Substitutions in a minibinder directed at a Comamonadaceae acyl-CoA thioesterase

The site on this acyl-CoA thioesterase from Comamonadaceae poses a mixed chemical problem. Its helices and strands present nonpolar side chains interspersed with serines and backbone groups, while its loops carry arginine, glycine and proline. A binder must cover the hydrophobic surface while accommodating polar groups that are costly to remove from water. All structures and binding effects described here come from computation and would need to be confirmed by experiment.

Target sequence: MTNRSAIELTDIVFPEHANHYGTLFGGNALMLMSKAAFLAARTFAKSDVVMASLGDAQFLAPVPVGHVLRLRAWVTRAGRSSLTVCVTGAAEPPDGEPRPSLKGLFEMVAVDGRGRPARMRNAYLPPLHTPHAPHTPHTNEELA

Starting 80-residue minibinder: SEFEEEVEKLEKLVDELLEKAKENPEAELEPLYKAFLKANRLFFSFLERGAPDEYIKRVVKLIAKLFSKIREIIEAIENS

Predicted starting complex, target first:
């Protein structure tokens, strides 16, 4: 059974998560990106996962309060116990097109209950799908 | 600050573990796994608490050091 869908998360930026300029705090953005990366990695690995490294997270544009933040996360490379997850985020104003605002690469590791790297026995990485089109995720709880 | 104290404590632990692993790498795998999980928990704790970016970057660096060392040790065992 293979998973061919990206994980998508949709959230709205509320004032309590924004700085005094009215845009999403970088730490809160990173929290959302990390959550998306964990969901994608966990779904792929079918096990507990942890972060092994984070490349430069890019904050391409501000994410204003009231915008919808749409995050996409998908596995771009899989090894024996390690995964690379790409996360992108776009801020969507109420009356306009989404603008790219966030990007990051997460190195994730499948682990057992003691934190040991664990082999992903059934891992299969389908052909890479461009992140341009899909607006609606398949369910996070199912394998595609 | 409290973030500084927490990250310094973890940095000292990681430095000690990496030194011990030079002498007996296999014996240090379990402590390295535990520190790896602890560093991951600290990362999310700092994010949730709004830690300044510099502290978050320091924790991420420690996570990377720990994973790199764990992988190195496991590969050496498997190739020996």
């Amino acid at each position: 059974m293979t998973n061919r869908s990206a994980i998508e998360l949709t959230d709205i930026v509320f004032p309590e998560h924004a700085n005094h300029y009215g845009t999403l705090f970088g730490g809160n953005a990173l929290m959302l990106m990390s959550k998306a990366a964990f969901l994608a990695a966990r779904t792929f690995a079918k096990s507990d996962v942890v972060m092994a490294s984070l490349g430069d997270a890019q904050f391409l544009a501000p994410v204003p309060v009231g915008h919808v933040l749409r995050l996409r996360a998908w596995v771009t490379r899989a090894g024996r116990s390690s995964l690379t997850v790409c996360v992108t985020g776009a801020a969507e104003p109420p009356d306009g097109e989404p603008r790219p605002s966030l990007k990051g690469l997460f190195e994730m590791v499948a682990v057992d209950g003691r934190g040991r790297p664990a082999r992903m026995r059934n891992a299969y990485l389908p052909p890479l799908h461009t992140p341009h089109a899909p607006h609606t995720p398949h369910t996070n709880e199912e394998l595609a | 600050s409290e973030f500084e104290e927490e990250v310094e404590k973890l940095e000292k632990l990681v430095d000690e573990l990496l030194e011990k692993a030079k002498e007996n790498p296999e014996a240090e795998l379990e402590p390295l796994y535990k520190a790896f999980l602890k560093a991951n928990r600290l990362f999310f704790s700092f994010l949730e608490r709004g830690a300044p970016d510099e502290y978050i970057k320091r924790v991420v660096k420690l996570i990377a050091k720990l994973f790199s060392k764990i992988r190195e040790i496991i590969e050496a065992i498997e190739n020996s």

The binder meets the site with helices 2 and 3. Target residues are marked as such, and all others belong to the binder. Each round modifies the current lead, initially the starting design, and is judged against it.

Round 1. E30D+I74E is expected to leave affinity essentially unchanged. Shortening E30 on helix 2 removes its salt bridge to target R114 but retains the negative charge. On helix 3, glutamate at position 74 rests against target P117 as isoleucine does, presumably through its methylene groups. The salt bridge appears dispensable in this combination, and neither substitution is kept.

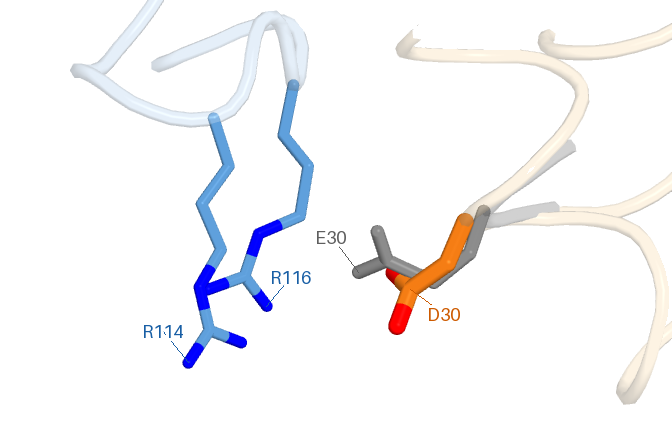
E30D is shown near target R114 and R116, with the old side chain gray, the new one orange and target residues blue. Dashes in these pictures mark polar contacts in a single prediction; only those that persist from model to model count as bonds in the text.

Round 2. For E78R, little change in affinity is predicted. This helix 3 substitution replaces a salt bridge to target R80 with two neighboring positive charges. Such a reversal is normally unfavorable, so the pair may be screened by solvent or flexible enough to adjust. The current lead retains E78.

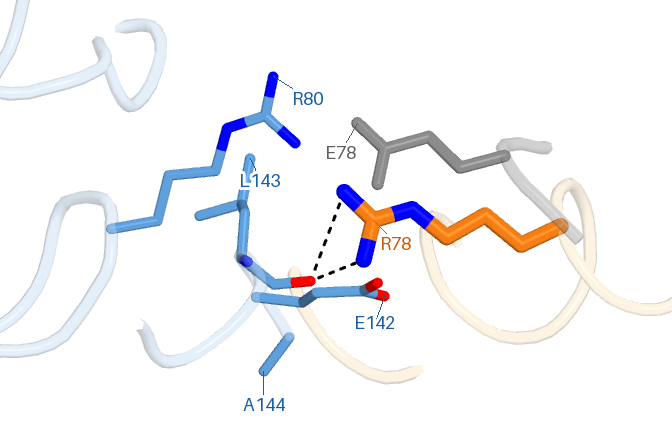
E78R is shown with target R80, E142, L143 and A144.

Round 3. F67M is expected to reduce affinity. F67 on helix 3 lies against target strand residues A52 and V109, whereas the methionine variant cannot be placed reliably on the target. Both side chains are hydrophobic, which suggests that the flat, rigid ring supplies a fit that a flexible chain lacks. The substitution is discarded.

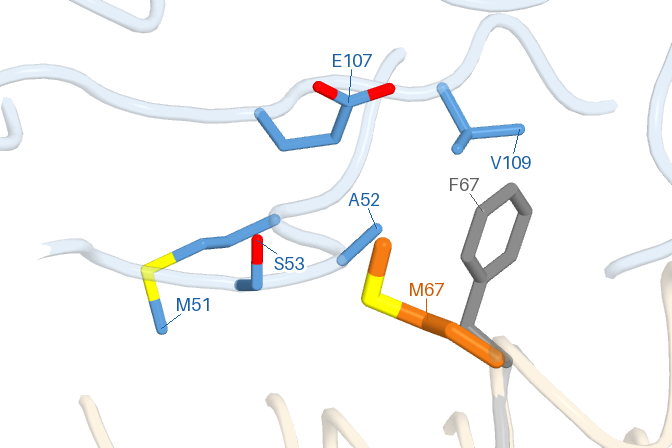
F67M is overlaid on the earlier design's pose, beside target A52, S53 and V109.

Round 4. E30Y lowers the predicted affinity and is not adopted. A bulky neutral ring replaces the partner of target R114, and the binding arrangement becomes uncertain. Since aspartate is tolerated in round 1 without the salt bridge, lost negative charge or added bulk is a likelier cause than loss of that particular pairing.

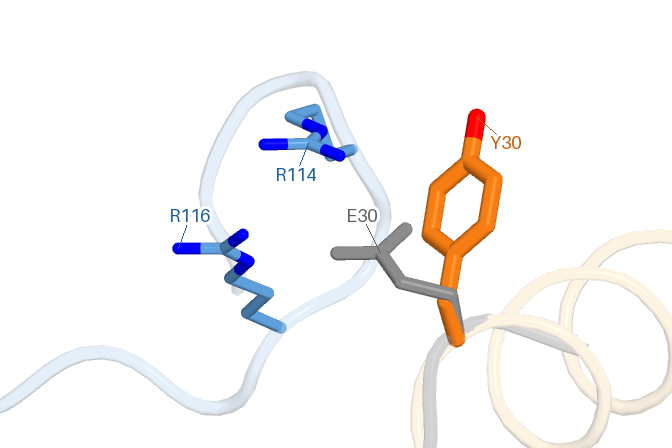
E30Y is superimposed on the earlier design's pose, near target R114 and R116.

Round 5. With N40Q, affinity is expected to fall. N40 on helix 2 touches target V50 and hydrogen bonds to the backbone of target M51, but the variant yields no dependable model of the complex. Glutamine carries the same amide one methylene farther out, plausibly too far for a backbone partner with little freedom to move. N40 stays.

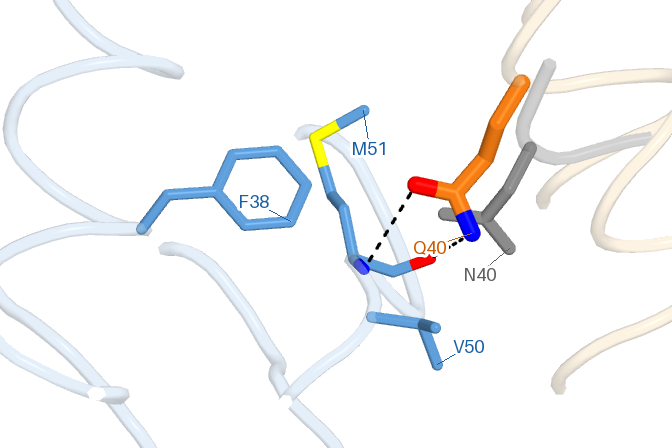
N40Q is shown with target F38, V50 and M51.

Round 6. F36L+I70V is predicted to bind about as well as the current lead. At position 36 on helix 2, leucine keeps the contact with target V50 but loses target A52, while valine at position 70 on helix 3 no longer reaches target P117 consistently. Elsewhere, E30 meets target R116, N40 settles against target M51, and K34 approaches the similarly charged target R114. Gains may offset losses, and the pair is not carried forward.

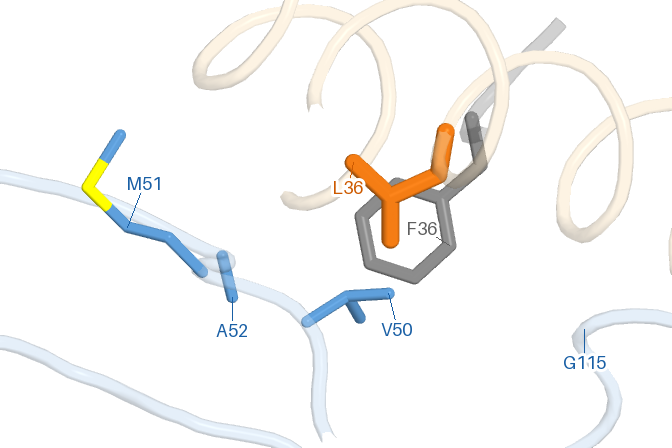
F36L is shown with target V50, M51, A52 and G115.

Round 7. F67Y is expected to enhance affinity greatly, and the variant becomes the current lead. The ring still lies against target A52 and V109, and N40 gains packing against target M51. That added contact also appears in round 6 without a net benefit, so the contacts do not explain the size of the gain. The hydroxyl may suit a partly polar environment, although no hydrogen bond is identified for it.

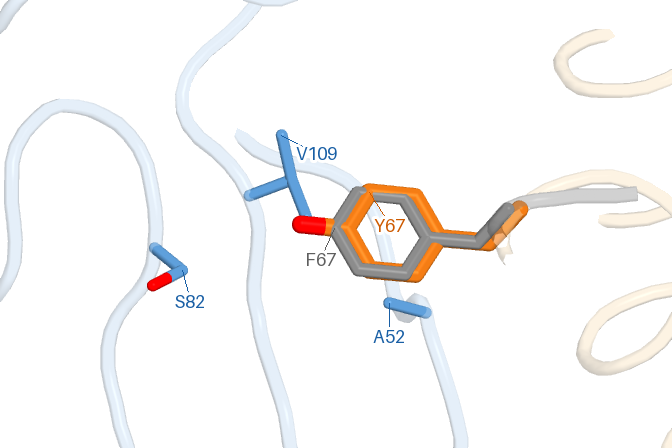
F67Y is shown with target A52, S82 and V109.

Round 8. L37W+F43V brings a large predicted loss of affinity. In the current lead, these helix 2 residues meet separate patches, L37 at target G115 and F43 at target L30 and M51. The variant has no well-defined placement. Tryptophan may crowd the loop backbone, and valine may leave nonpolar surface uncovered, but their effects cannot be separated. Both are dropped.

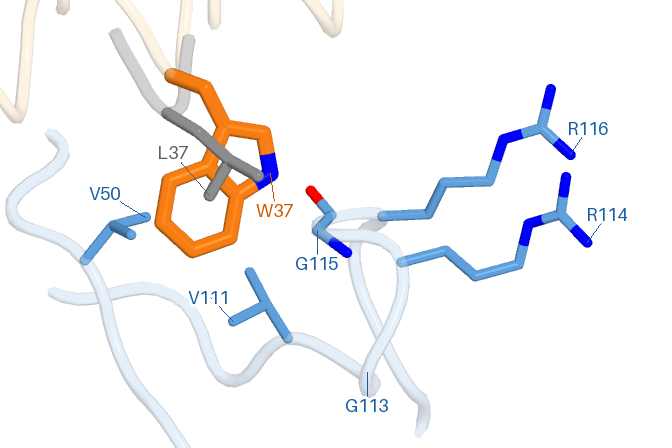
L37W is shown with target V50, V111, R114 and G115.

Round 9. E30A+D53S is expected to reduce affinity sharply and is set aside. Beforehand, E30 pairs with target R114 and D53 on helix 3 only grazes target G27; afterward, the complex cannot be modelled with confidence. Removing two negative charges may weaken attraction to an arginine-bearing site, though neither substitution can be blamed individually.

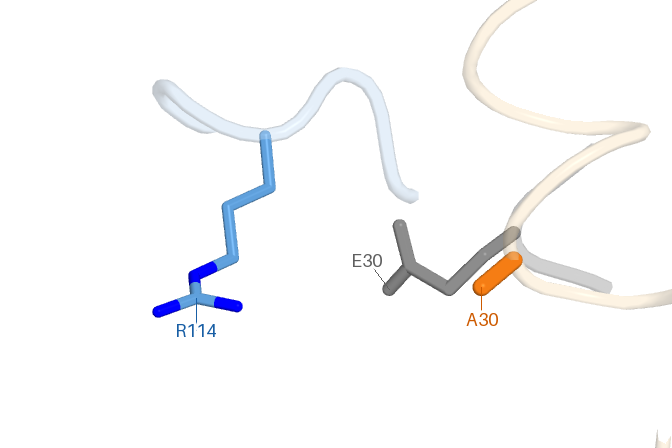
E30A is shown beside target R114.

Round 10. Much weaker binding is predicted for F43W. Phenylalanine fits against target L30 and M51, whereas the tryptophan variant lacks a reliable bound orientation. Aromatic character alone seems insufficient here, and the fused rings probably exceed the available space. The current lead is unchanged.

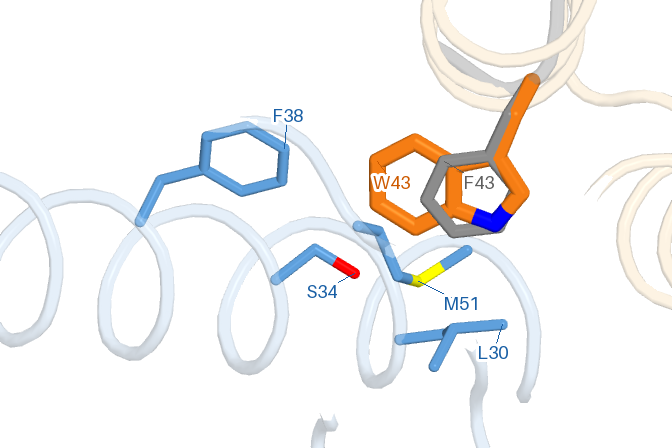
F43W is overlaid on the earlier design's pose, among target L30, S34, F38 and M51.

Round 11. F36G+L47H is expected to reduce affinity. Glycine gives up the contacts of F36 with target V50 and A52, and histidine at position 47 on helix 2 keeps target M31 but loses target L30. E48, Y67 and I70 also part from target M31, V109 and P117, respectively. Meanwhile, D53 hydrogen bonds to the backbone of target G27, V60 meets target L54, and K34 nears the like charge of target R114. These scattered changes suggest that the binder shifts as hydrophobic coverage shrinks, and the pair is rejected.

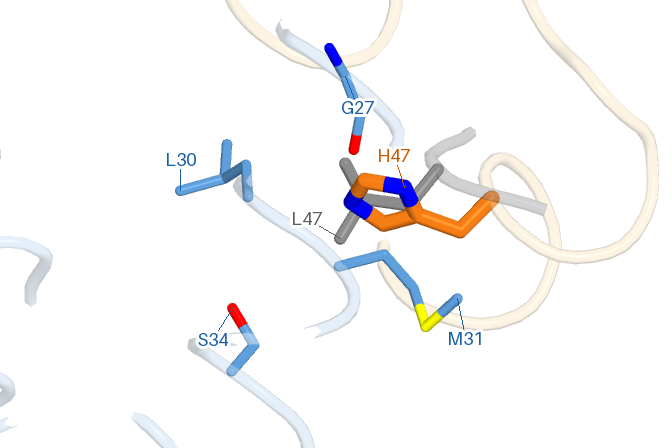
L47H is shown with target G27, L30, M31 and S34.

Round 12. For F43H+F44E, predicted affinity drops steeply. The adjacent helix 2 rings cover target L30 and M51 (F43) and target S34 and F38 (F44), and no trustworthy complex emerges once they are replaced. Burying polar groups, especially a carboxylate, on this largely nonpolar surface is probably costly. Neither substitution is retained.

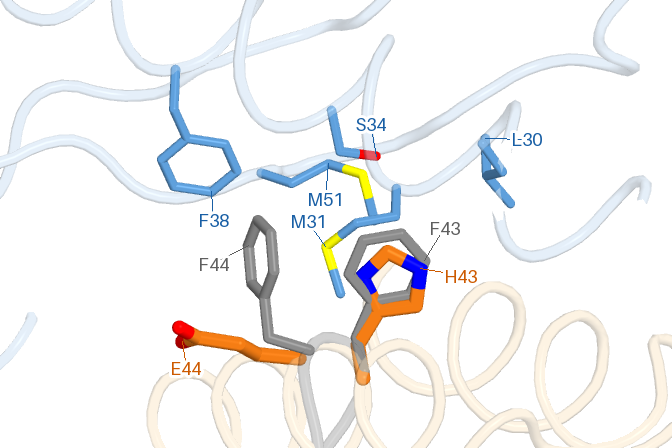
F43H+F44E is superimposed on the earlier design's pose, with target L30, M31, S34, F38 and M51.

Round 13. N24E+Y33R is expected to reduce affinity substantially and is discarded. N24 sits in a binder loop without lasting target contact, while Y33 on helix 2 lies along target G115, R116 and P117. The variant's position on the target is unresolved. Trading a ring against proline for a positive charge near arginine is the more plausible cause, although Y33R is not tested alone.

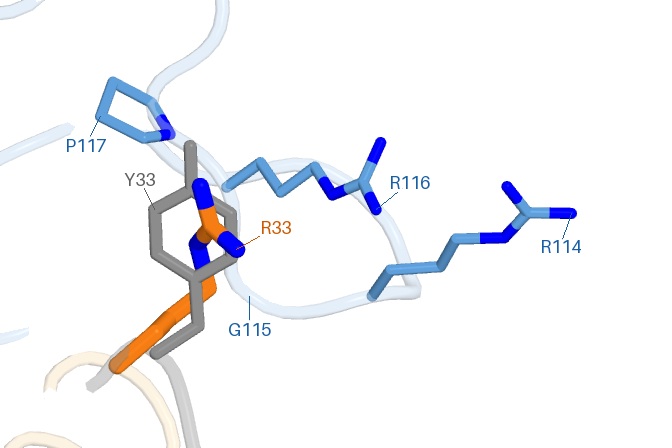
Y33R is shown with target R114, G115, R116 and P117.

Round 14. F43N markedly weakens predicted binding. The ring that contacts target L30 and M51 gives way to a short amide, and the binder can no longer be positioned with confidence. Together with round 10, this suggests that the position needs nonpolar bulk within a limited size range. The current lead stands.

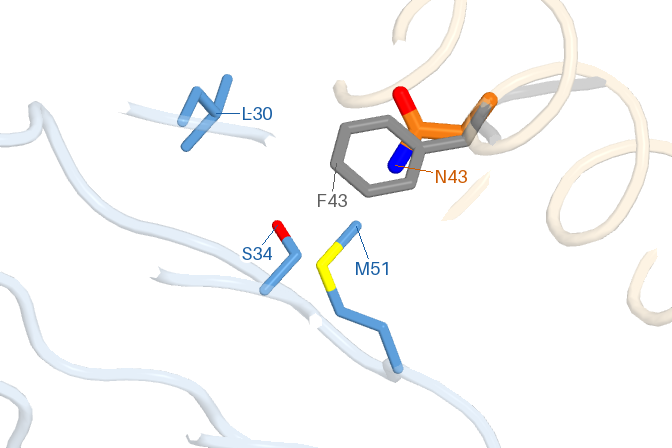
F43N is overlaid on the earlier design's pose, beside target L30, S34 and M51.

Round 15. A large reduction in affinity is expected from L47M. Methionine touches target L30 and M31 just as leucine does, so the contacts do not account for the result. Branched leucine may fit more closely or lose less conformational freedom on binding. L47 is kept.

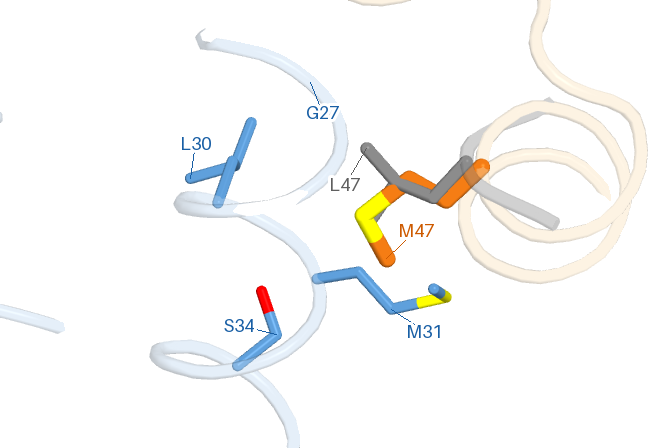
L47M is shown with target G27, L30, M31 and S34.

Round 16. E30L+F44L is predicted to bind far more weakly and is not adopted. It removes both the carboxylate facing target R114 and the ring against target S34 and F38, leaving the bound geometry in doubt. Every variant with an uncharged residue at position 30 has fared poorly, so the loss cannot be assigned specifically to F44L.

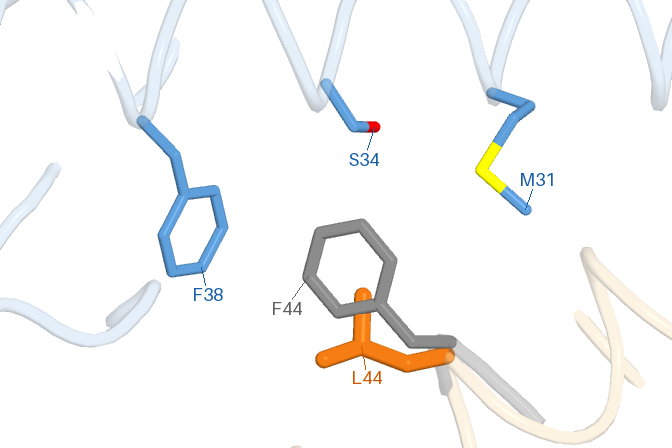
F44L is superimposed on the earlier design's pose, near target M31, S34 and F38.

Round 17. F43Y is expected to enhance affinity strongly and joins Y67 in the current lead. Tyrosine preserves the contact with target M51 and, while no longer resting on target L30, forms a hydrogen bond to target S34. Unlike the other replacements at this position, it keeps the shape of the phenyl ring, which apparently holds the hydroxyl within reach of a serine amid nonpolar neighbors.

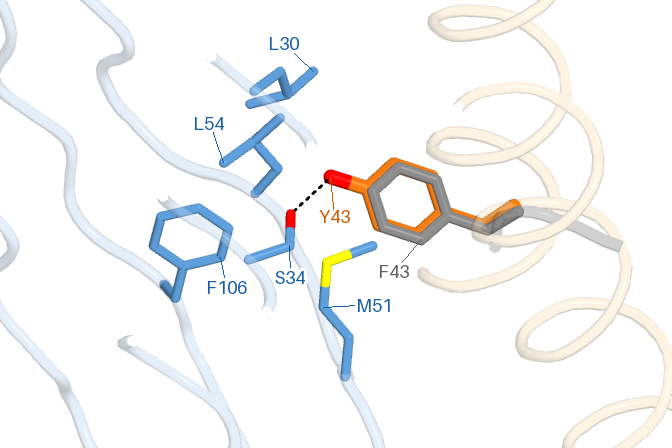
F43Y is shown with target L30, S34, M51, L54 and F106.

Round 18. D53M+I74E raises the predicted affinity, and both substitutions are carried forward. D53 has no persistent target contact in the current lead, whereas M53 reaches target G26 and L30. Position 74 exchanges packing against target P117 for glancing contact with target R116 and P117. Added nonpolar coverage is a plausible source of the gain, and E74 preserves the net charge, but neither substitution is isolated.

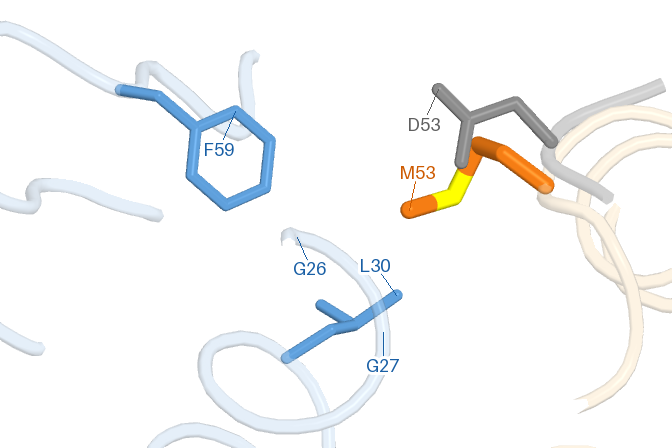
D53M is shown with target G26, G27, L30 and F59.

The best design overall carries F43Y+D53M+F67Y+I74E. Its interface is modelled with confidence, and its predicted affinity is far above that of the starting design.

Final sequence: SEFEEEVEKLEKLVDELLEKAKENPEAELEPLYKAFLKANRLYFSFLERGAPMEYIKRVVKLIAKLYSKIREIEEAIENS

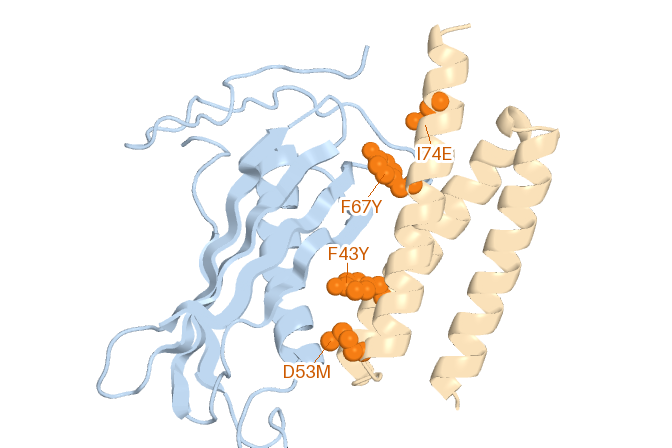
The whole final complex is shown with the target pale blue, the binder pale orange and side chains that differ from the start as orange spheres.

The predictions favor a closely fitted hydrophobic face with a few well-placed polar groups. The clearest preferences are tyrosine at position 43, bonding to target S34, and tyrosine at position 67, against target A52 and V109. They also favor the short amide of N40 at the backbone of target M51 and branched L47 against target L30 and M31. Evidence from paired substitutions supports rings at positions 33 and 44, a hydrophobic side chain at 36, and methionine at 53 together with glutamate at 74. An acidic residue appears preferable at position 30, whereas position 78 tolerates charge reversal. The models disfavor tryptophan or small side chains at 43, flexible methionine at 47 or 67, a longer amide at 40 and, more tentatively, charged replacements for the interface rings.